# Binder substitutions against a PadR family regulator

The target was a PadR family transcriptional regulator from Actinomycetes.

Target sequence: MRPDSRPALREPSYFVLAALLGGKLHGYAVIKRVAELSDGRVKLAAGSLYSVLDRLLGEGLVAAAGEEIVNGRARRYYRLTDEGRSVLAEEADRLARAARVVTDRLPRLGLLPGSPGHPSNVRIKPA

Starting minibinder: DNLESLDAEIVSAIKRIMSRYFDRAEESGDDKKAEDAFYFYSEFRSYVKQGNEEGAARTTSAFFRFIQ

Backbone model:
């Protein structure tokens, strides 16, 4: 059952959750992965990262996953929870459907006003 | 947060300085400096949340030596 009342993920939250799909990461590693996955569109400052992580932790979408000491400083690791994985999958599905509305119809939208509309290909429902 | 024993204006200024250095290191592609700056920020933030003024001061001093 889809939670119809859940707000859409903010873009930085989406990419932080996506960064954690490959396993736990420490904070700086999250910043780097988010920038990679977003093609540089989302570059998190240190304070912004902590604001996002605090929210995702409070929502139960991310959890602490241990610490290690490197050069005398702690590196806290974060991981996706089962709920975080589910929420991310639902949002990715929503975004994919939204994208297909445009990309499936771009050639036909540029044809002529009043042309008979043809359904594009079969409707695809994400999982 | 345990900011009562720490001057919030000073804390904000130090966070800003550390964050700007991190951003510049990131822009230059110096991953080692960027990672080190990030973890100075992280350590400072932790001491501030604990109200640990001495820890925050030590981290600040170490950061300024690091960027010399």
């Amino acid at each position: 059952m889809r939670p119809d009342s859940r707000p859409a993920l903010r873009e930085p939250s989406y990419f932080v959750l996506a960064a954690l799909l490959g396993g736990k990461l420490h904070g700086y590693a999250v910043i780097k992965r988010v920038a990679e996955l977003s093609d540089g569109r989302v570059k998190l400052a240190a304070g912004s990262l902590y604001s996002v992580l605090d929210r995702l932790l409070g929502e139960g979408l991310v959890a602490a996953a241990g610490e290690e000491i490197v050069n005398g400083r702690a590196r806290r690791y974060y991981r996706l929870t089962d709920e975080g994985r589910s929420v991310l999958a639902e949002e990715a599905d929503r975004l994919a459907r939204a994208a297909r509305v445009v990309t499936d119809r771009l050639p036909r939208l540029g044809l002529l006003p009043g042309s008979p509309g043809h359904p594009s290909n079969v409707r695809i429902k994400p999982a | 947060d345990n900011l009562e024993s720490l001057d919030a204006e000073i804390v904000s200024a130090i966070k800003r300085i550390m964050s700007r250095y991190f951003d510049r290191a990131e822009e230059s592609g110096d991953d080692k400096k960027a990672e080190d700056a990030f973890y100075f920020y992280s350590e400072f933030r932790s001491y501030v949340k604990q109200g640990n003024e001495e820890g925050a001061a030590r981290t600040t001093s170490a950061f300024f030596r690091f960027i010399q």

All structures and binding effects were computed with a model, and none was measured.

## Round 1: K32Y + E35F

The starting design was the first baseline. In the binder's second helix, Lys32 had no lasting target contact, while Glu35 lay against target Tyr28 and formed a salt bridge with target Arg75.

The pair was predicted to be strongly deleterious and was dropped. The variant could not be placed reliably on the target. Phenylalanine cannot supply the charge that paired with Arg75, a plausible cost, although K32Y may also have contributed.

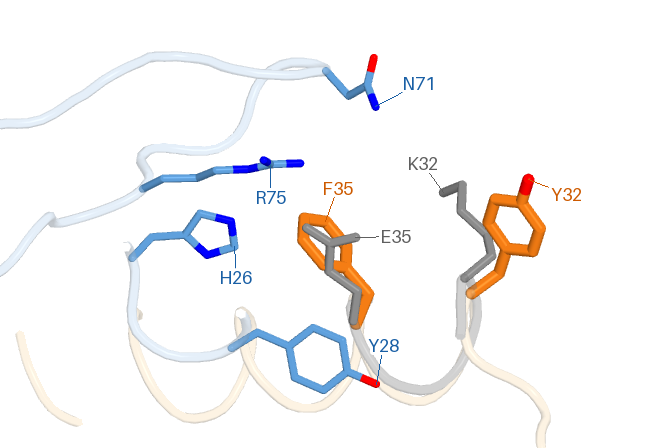
E35F and K32Y with target Tyr28 and Arg75, showing old side chains in gray, new ones in orange and target residues in blue. Dashes in these pictures mark polar contacts in a single prediction; the text follows the consensus of the predictions, so the two can differ.

## Round 2: D23V + E26Q

In the binder's first helix, Asp23 grazed target Ala45. Binder Glu26 hydrogen-bonded to target Tyr28 and paired with target Lys32.

The modelled interaction got stronger, and this variant became the baseline. Val23 still only grazed Ala45, Gln26 brushed target Ile31 and Leu44, and binder Asp31 settled against Tyr28. Shedding acidic groups beside these nonpolar target residues may have outweighed the lost salt bridge, but neither substitution was tested alone.

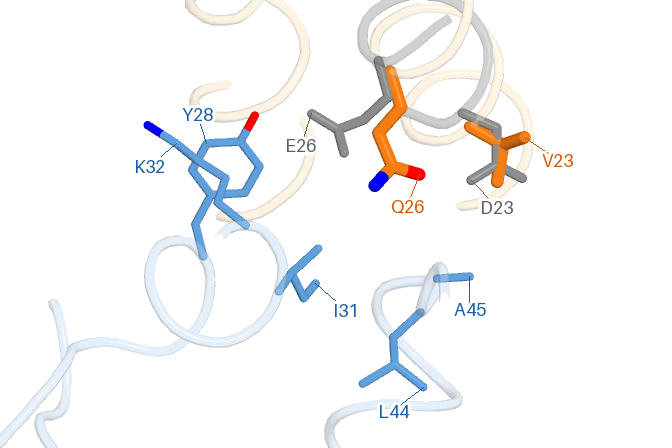
E26Q and D23V with target Tyr28, Ile31, Lys32, Leu44 and Ala45.

## Round 3: Q26M

Binder Gln26 made only glancing contact with target Ile31 and Leu44.

Methionine was predicted to be neutral, so the baseline kept glutamine. Met26 rested against target Tyr28, and the backbone of binder Asp31 gained a hydrogen bond to that tyrosine. These additions brought no apparent benefit, suggesting some latitude at position 26.

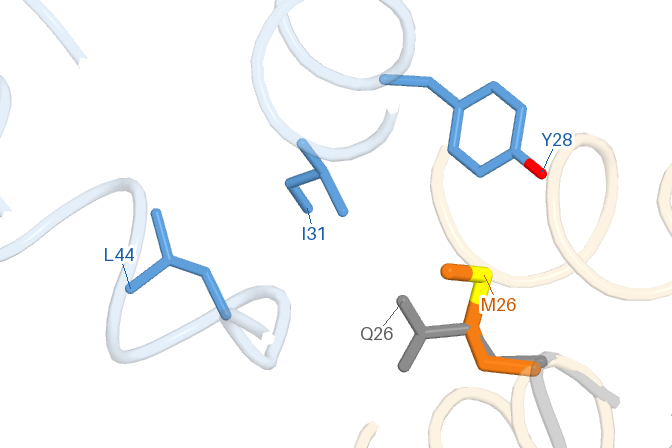
Q26M with target Tyr28, Ile31 and Leu44.

## Round 4: A34L + E43D

In the second helix, binder Ala34 sat against target Tyr28, and binder Glu43 lay along target Arg73 in a salt bridge.

The modelled interaction became much weaker, and the baseline stood. Asp43 lost touch with the target, probably because aspartate has the same charge but a shorter reach. Leu34 still met Tyr28, but binder Phe22 no longer did, so crowding was another possible cause.

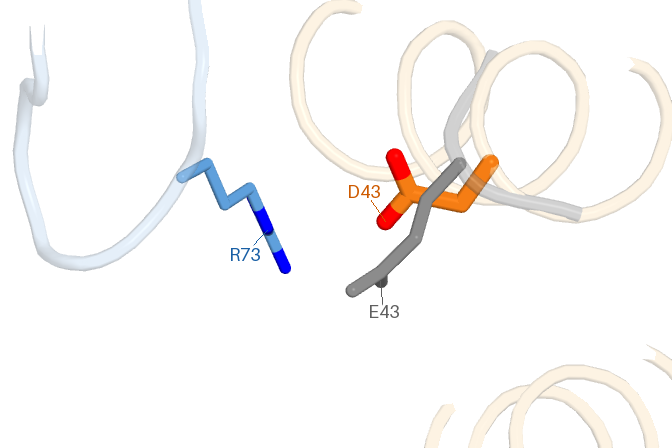
E43D with target Arg73.

## Round 5: V23I + F38H

Binder Val23 brushed target Ala45. Binder Phe38, in the second helix, nestled among target Gly27, Tyr28, Ile31, Ala46, Leu49 and Tyr50.

This combination was predicted to be severely damaging and was discarded. No dependable binding mode emerged. The smaller, more polar histidine probably suited that largely hydrophobic pocket poorly, though its effect was not separated from V23I.

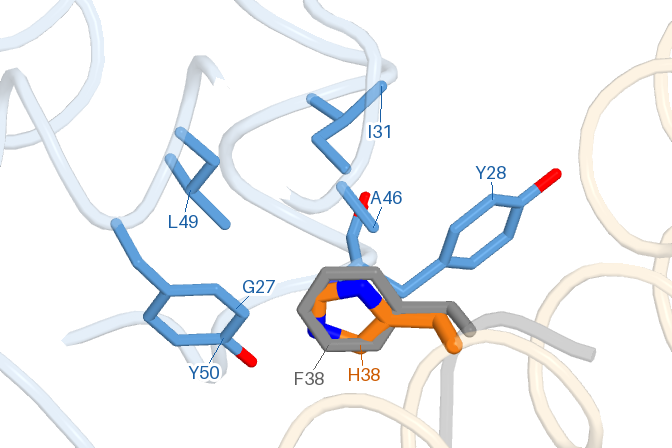
F38H with target Gly27, Tyr28, Ile31, Ala46, Leu49 and Tyr50.

## Round 6: L3Y + I14T + E35R

Binder Leu3, in a loop, and Ile14, in the first helix, had no persistent target contacts. Binder Glu35 touched target Tyr28 and paired with target Arg75.

The prediction was strongly deleterious, leaving the baseline unchanged and the variant's placement uncertain. Arg35 would put a positive charge beside Arg75, where repulsion is likely. The other substitutions might have disturbed the binder's own fold.

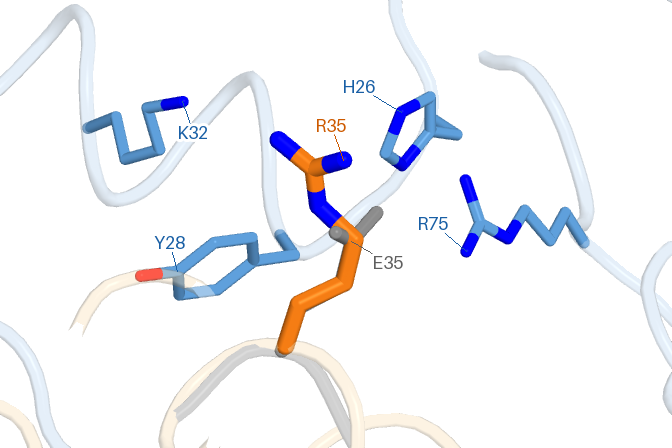
E35R, with the variant laid onto the earlier design's pose, beside target Tyr28, Lys32 and Arg75.

## Round 7: E35F + Y39N + R45Q

Binder Glu35 and Arg45 formed salt bridges with target Arg75 and Asp54 and touched target Tyr28 and Tyr50, respectively. Binder Tyr39 lay against target His26, Tyr28 and Arg75, hydrogen-bonding to His26 and the backbone of target Gly27 and Tyr28.

A far weaker modelled interaction ruled this variant out. Its position on the target was unresolved. Removing both charges along with the tyrosine's contacts may have stripped too much from the second helix.

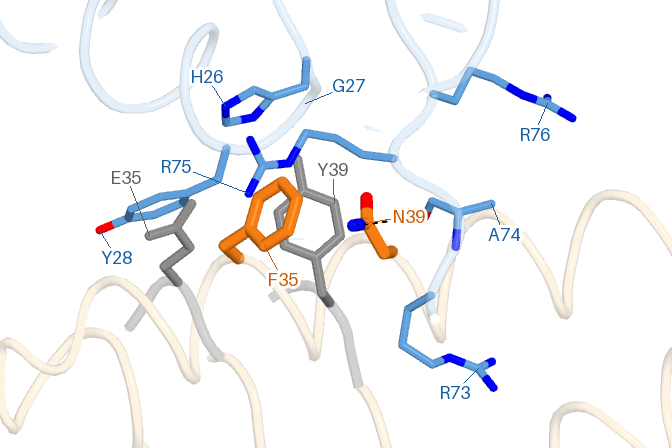
Y39N and E35F with target His26, Gly27, Tyr28 and Arg75.

## Round 8: Q26N + E35N

Binder Gln26 skimmed target Ile31 and Leu44, while binder Glu35 contacted target Tyr28 and Arg75.

The substitutions were predicted to be deleterious and were not kept. Asn26 lightly touched Tyr28 and Ile31, and binder Val23 moved against target Ala45. Asn35 retained the Tyr28 contact but offered Arg75 only a neutral hydrogen bond, possibly a poor substitute for the salt bridge.

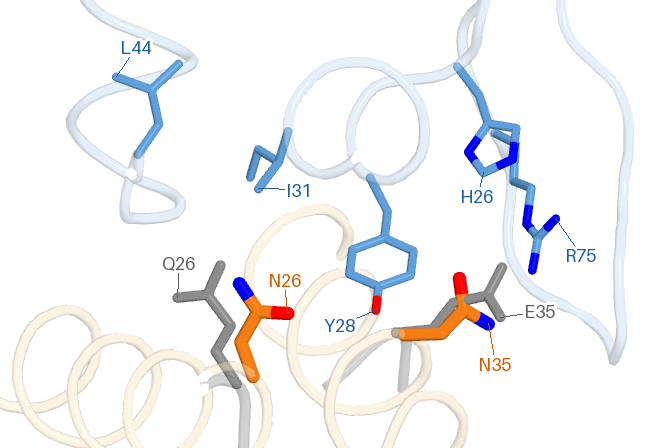
E35N and Q26N with target Tyr28, Ile31, Leu44 and Arg75.

## Round 9: Y39F + S42P + E43G

Binder Tyr39 hydrogen-bonded around target His26, Gly27 and Tyr28. Binder Ser42 touched and hydrogen-bonded to target Tyr50, and binder Glu43 paired with target Arg73.

Together these were predicted to be highly damaging, and the baseline held. The model found no convincing arrangement of the complex. Each substitution removed a polar contact group, and adjacent proline and glycine could also have destabilized the second helix.

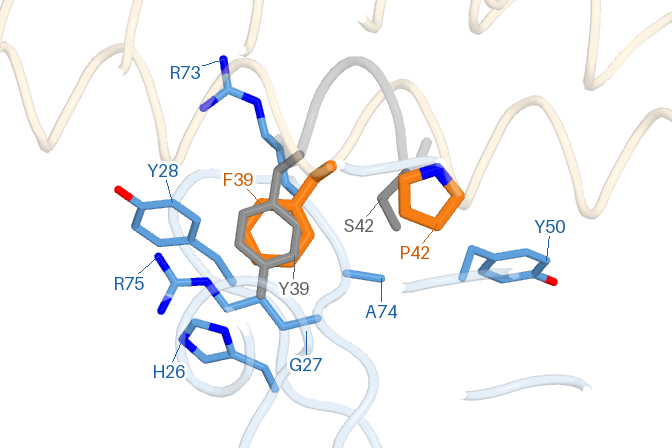
Y39F and S42P with target His26, Gly27, Tyr28 and Tyr50.

## Round 10: D31E + F38E + Y39H

Binder Asp31 hydrogen-bonded to target Tyr28 and paired with target Lys32. Binder Phe38 filled the hydrophobic pocket, and Tyr39 lay against target His26, Tyr28 and Arg75.

The modelled interaction weakened sharply, so nothing was carried forward. Glu31 kept only its salt bridge, His39 met target Arg73, and binder Ser46 hydrogen-bonded to target Arg76. Glu38 hydrogen-bonded to the Tyr28 backbone and target Tyr50 but lost target Ile31, Ala46 and Leu49. Those polar bonds probably could not repay placing a charge in a nonpolar pocket.

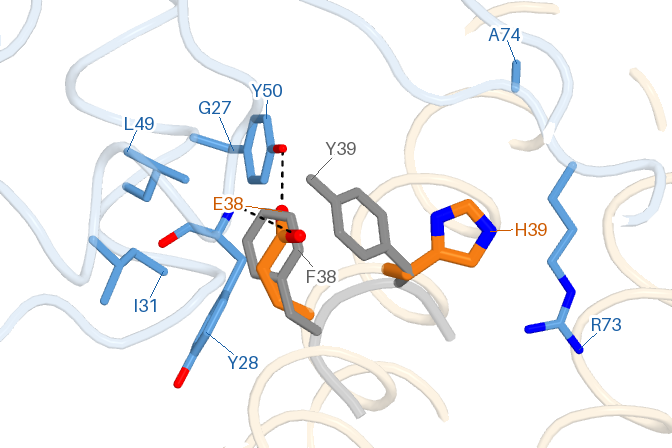
F38E and Y39H with target Tyr28, Ile31, Leu49, Tyr50 and Arg73.

## Round 11: F22M + Q26L + E35W

Binder Phe22, in the first helix, rested against target Tyr28, Ile31 and Ala45. Binder Gln26 grazed target Ile31 and Leu44, and Glu35 paired with target Arg75.

The set was predicted to be damaging and was rejected. Met22 exchanged Tyr28 for target Ala46, Leu26 met Tyr28, and Trp35 lay against Tyr28 and Arg75 without a salt bridge. Binder Tyr39 shifted from target His26 and Gly27 toward Arg73. The added hydrophobic bulk apparently did not offset the lost interactions.

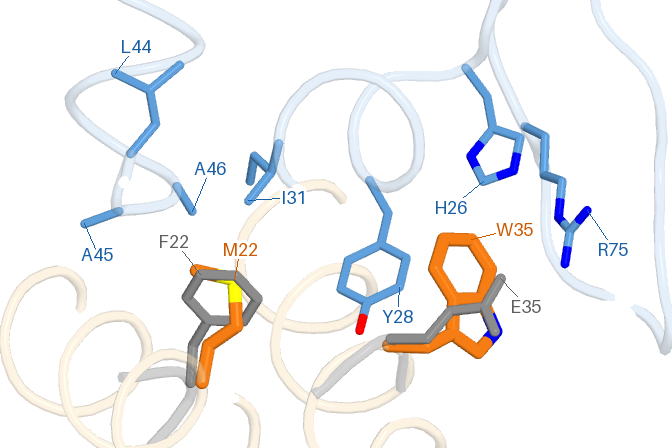
F22M and E35W with target Tyr28, Ile31, Ala45, Ala46 and Arg75.

## Round 12: D7T + Y39G + S46F

Binder Asp7, in a loop, and Ser46, in the second helix, had no regular target partners. Binder Tyr39 had its network with target His26, Gly27, Tyr28 and Arg75.

The combination was predicted to be beneficial and became the baseline. Thr7 stayed out of the interface, Gly39 made a backbone hydrogen bond to target Arg73, and Phe46 lay against target Arg76, while binder Phe40 lost its Arg73 contact. An aromatic ring can pair favorably with arginine, and glycine may have allowed a closer approach. The credit could not be divided, but Tyr39 was dispensable in this combination despite its extensive contacts.

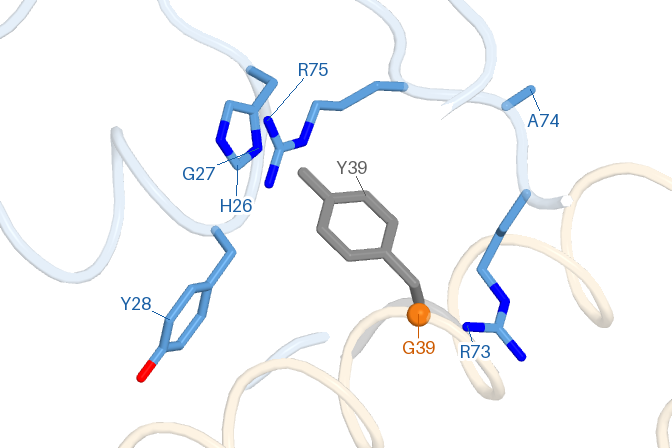
Y39G with target His26, Gly27, Tyr28, Arg73 and Arg75.

## Round 13: E43W

Binder Glu43 formed a salt bridge with target Arg73.

Tryptophan alone was predicted to be strongly deleterious, and glutamate stayed. Trp43 lay against target Arg73 and Ala74, while binder Ser42 lost its close fit with target Tyr50. Together with the earlier aspartate and glycine variants, this suggested that the position needed both negative charge and reach.

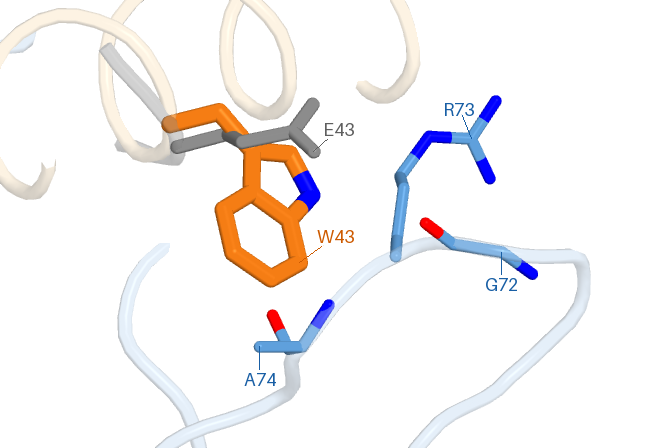
E43W with target Gly72, Arg73 and Ala74.

## Round 14: S19D

Binder Ser19, in the first helix, only grazed target Ala45.

Aspartate was predicted to be advantageous and joined the baseline. Asp19 fitted against target Ala45 and Ala46 and hydrogen-bonded to the backbone of target Ala46 and Gly47. Binder Phe22 gained contact with Ala46, and Val23 with Ala45. The carboxylate likely capped exposed backbone amides at the start of a target helix, drawing the binder's first helix closer.

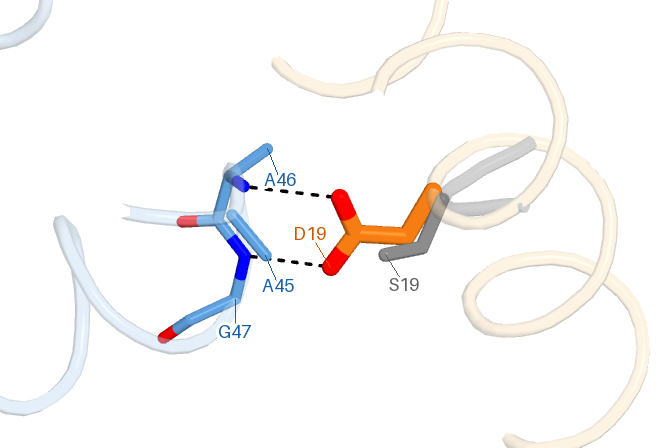
S19D with target Ala45, Ala46 and Gly47.

## Round 15: F22Y + D31N + R45L

Binder Phe22 touched target Tyr28, Ile31, Ala45 and Ala46. Binder Asp31 engaged target Tyr28 and Lys32, and binder Arg45 engaged target Tyr50 and Asp54.

The modelled interaction got weaker, and the baseline remained. Tyr22 lost Ala46, Asn31 merely brushed Tyr28, binder Ala34 left Tyr28, and Leu45 kept only Tyr50. Binder Lys49 took over the pairing with Asp54 and Phe46 reached Tyr50, but these gains apparently could not make up for the lost contacts and salt bridges.

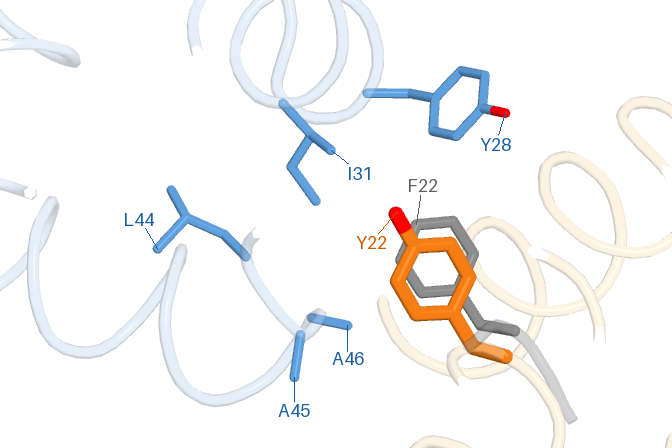
F22Y with target Tyr28, Ile31, Ala45 and Ala46.

## Round 16: D19E + F22M + Q26S

Binder Asp19 bonded to the backbone of target Ala46 and Gly47, binder Phe22 spanned target Tyr28, Ile31, Ala45 and Ala46, and binder Gln26 skimmed target Ile31 and Leu44.

These substitutions were predicted to be severely damaging and were dropped. Glu19 preserved the backbone bonds but lost its snug fit with Ala46, Met22 kept only Ile31 and Ala45, and Ser26 lost contact. The first helix probably sat less tightly, despite added contacts from binder Asp31 and Glu43.

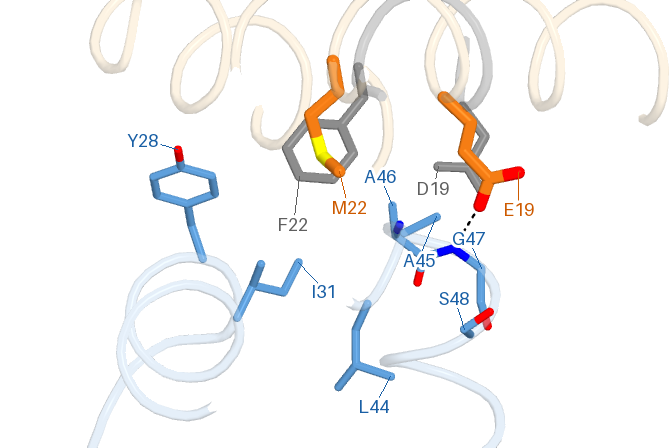
F22M and D19E with target Tyr28, Ile31, Ala45, Ala46 and Gly47.

## Round 17: F22M + Y41L + F46V

Binder Phe22 covered the patch around target Ile31, binder Tyr41 lay across target Ala46, Gly47 and Tyr50, and binder Phe46 met target Arg76.

The modelled interaction became far weaker, and the baseline was retained. Met22 lost Ala46, Leu41 kept only Ala46, and Val46 no longer reached the target. Binder Ser42 loosened against Tyr50, and binder Arg45 lost its salt bridge with target Asp54. The smaller side chains probably could not cover what the aromatic rings had.

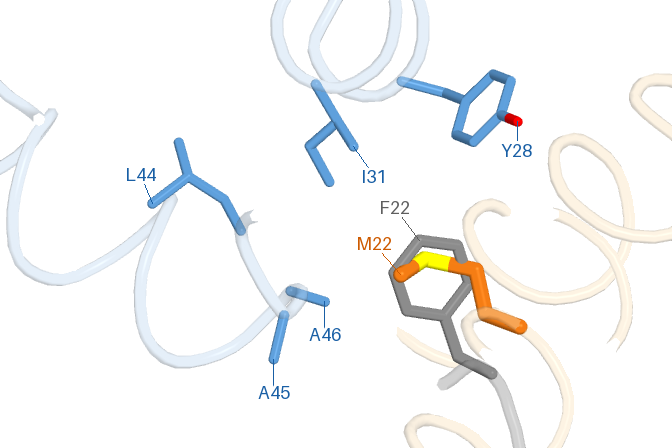
F22M with target Tyr28, Ile31, Ala45 and Ala46.

## The resulting design

The best design came from round 14 and carried D7T + S19D + D23V + E26Q + Y39G + S46F. It was predicted to bind far more strongly than the starting design, with a confidently modelled interface.

Final sequence: DNLESLTAEIVSAIKRIMDRYFVRAQESGDDKKAEDAFGFYSEFRFYVKQGNEEGAARTTSAFFRFIQ

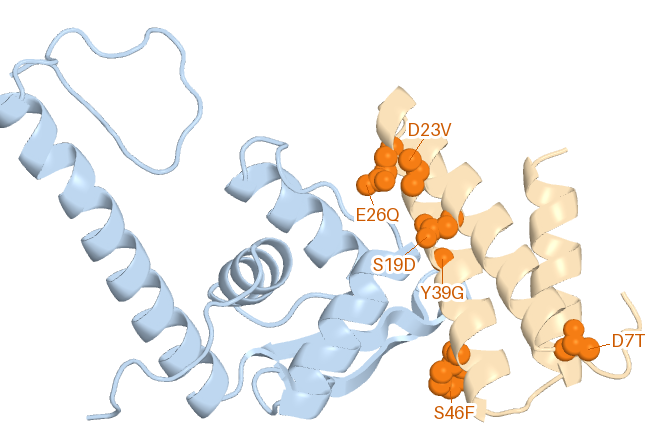
The final complex, with the target in pale blue, the binder in pale orange and side chains that differ from the start as orange spheres.

## What the target favors in a binder

The predictions favored an aromatic core: binder Phe38 in the pocket lined by target Tyr28, Ile31, Leu49 and Tyr50, flanked by binder Phe22 and Tyr41. Binder Ala34 sat against target Tyr28, Ser42 hydrogen-bonded to target Tyr50, and Phe46 reached target Arg76.

Around that core they favored complementary charges, with binder Asp31, Glu35, Glu43 and Arg45 facing target Lys32, Arg75, Arg73 and Asp54, respectively. Substitutions tested alone gave the clearest support to glutamate at binder position 43 and to aspartate at 19, which met the backbone of target Ala46 and Gly47. Binder position 26 accepted glutamine or methionine, and 39 could be glycine, at least alongside Thr7 and Phe46.

The predictions disfavored polar residues at binder position 38, replacing Phe22 or Tyr41, removing the charge at 35 or 43, shortening Glu43, and putting proline in the second helix. Most of these warnings came from combined substitutions, so they remained inferences about individual positions.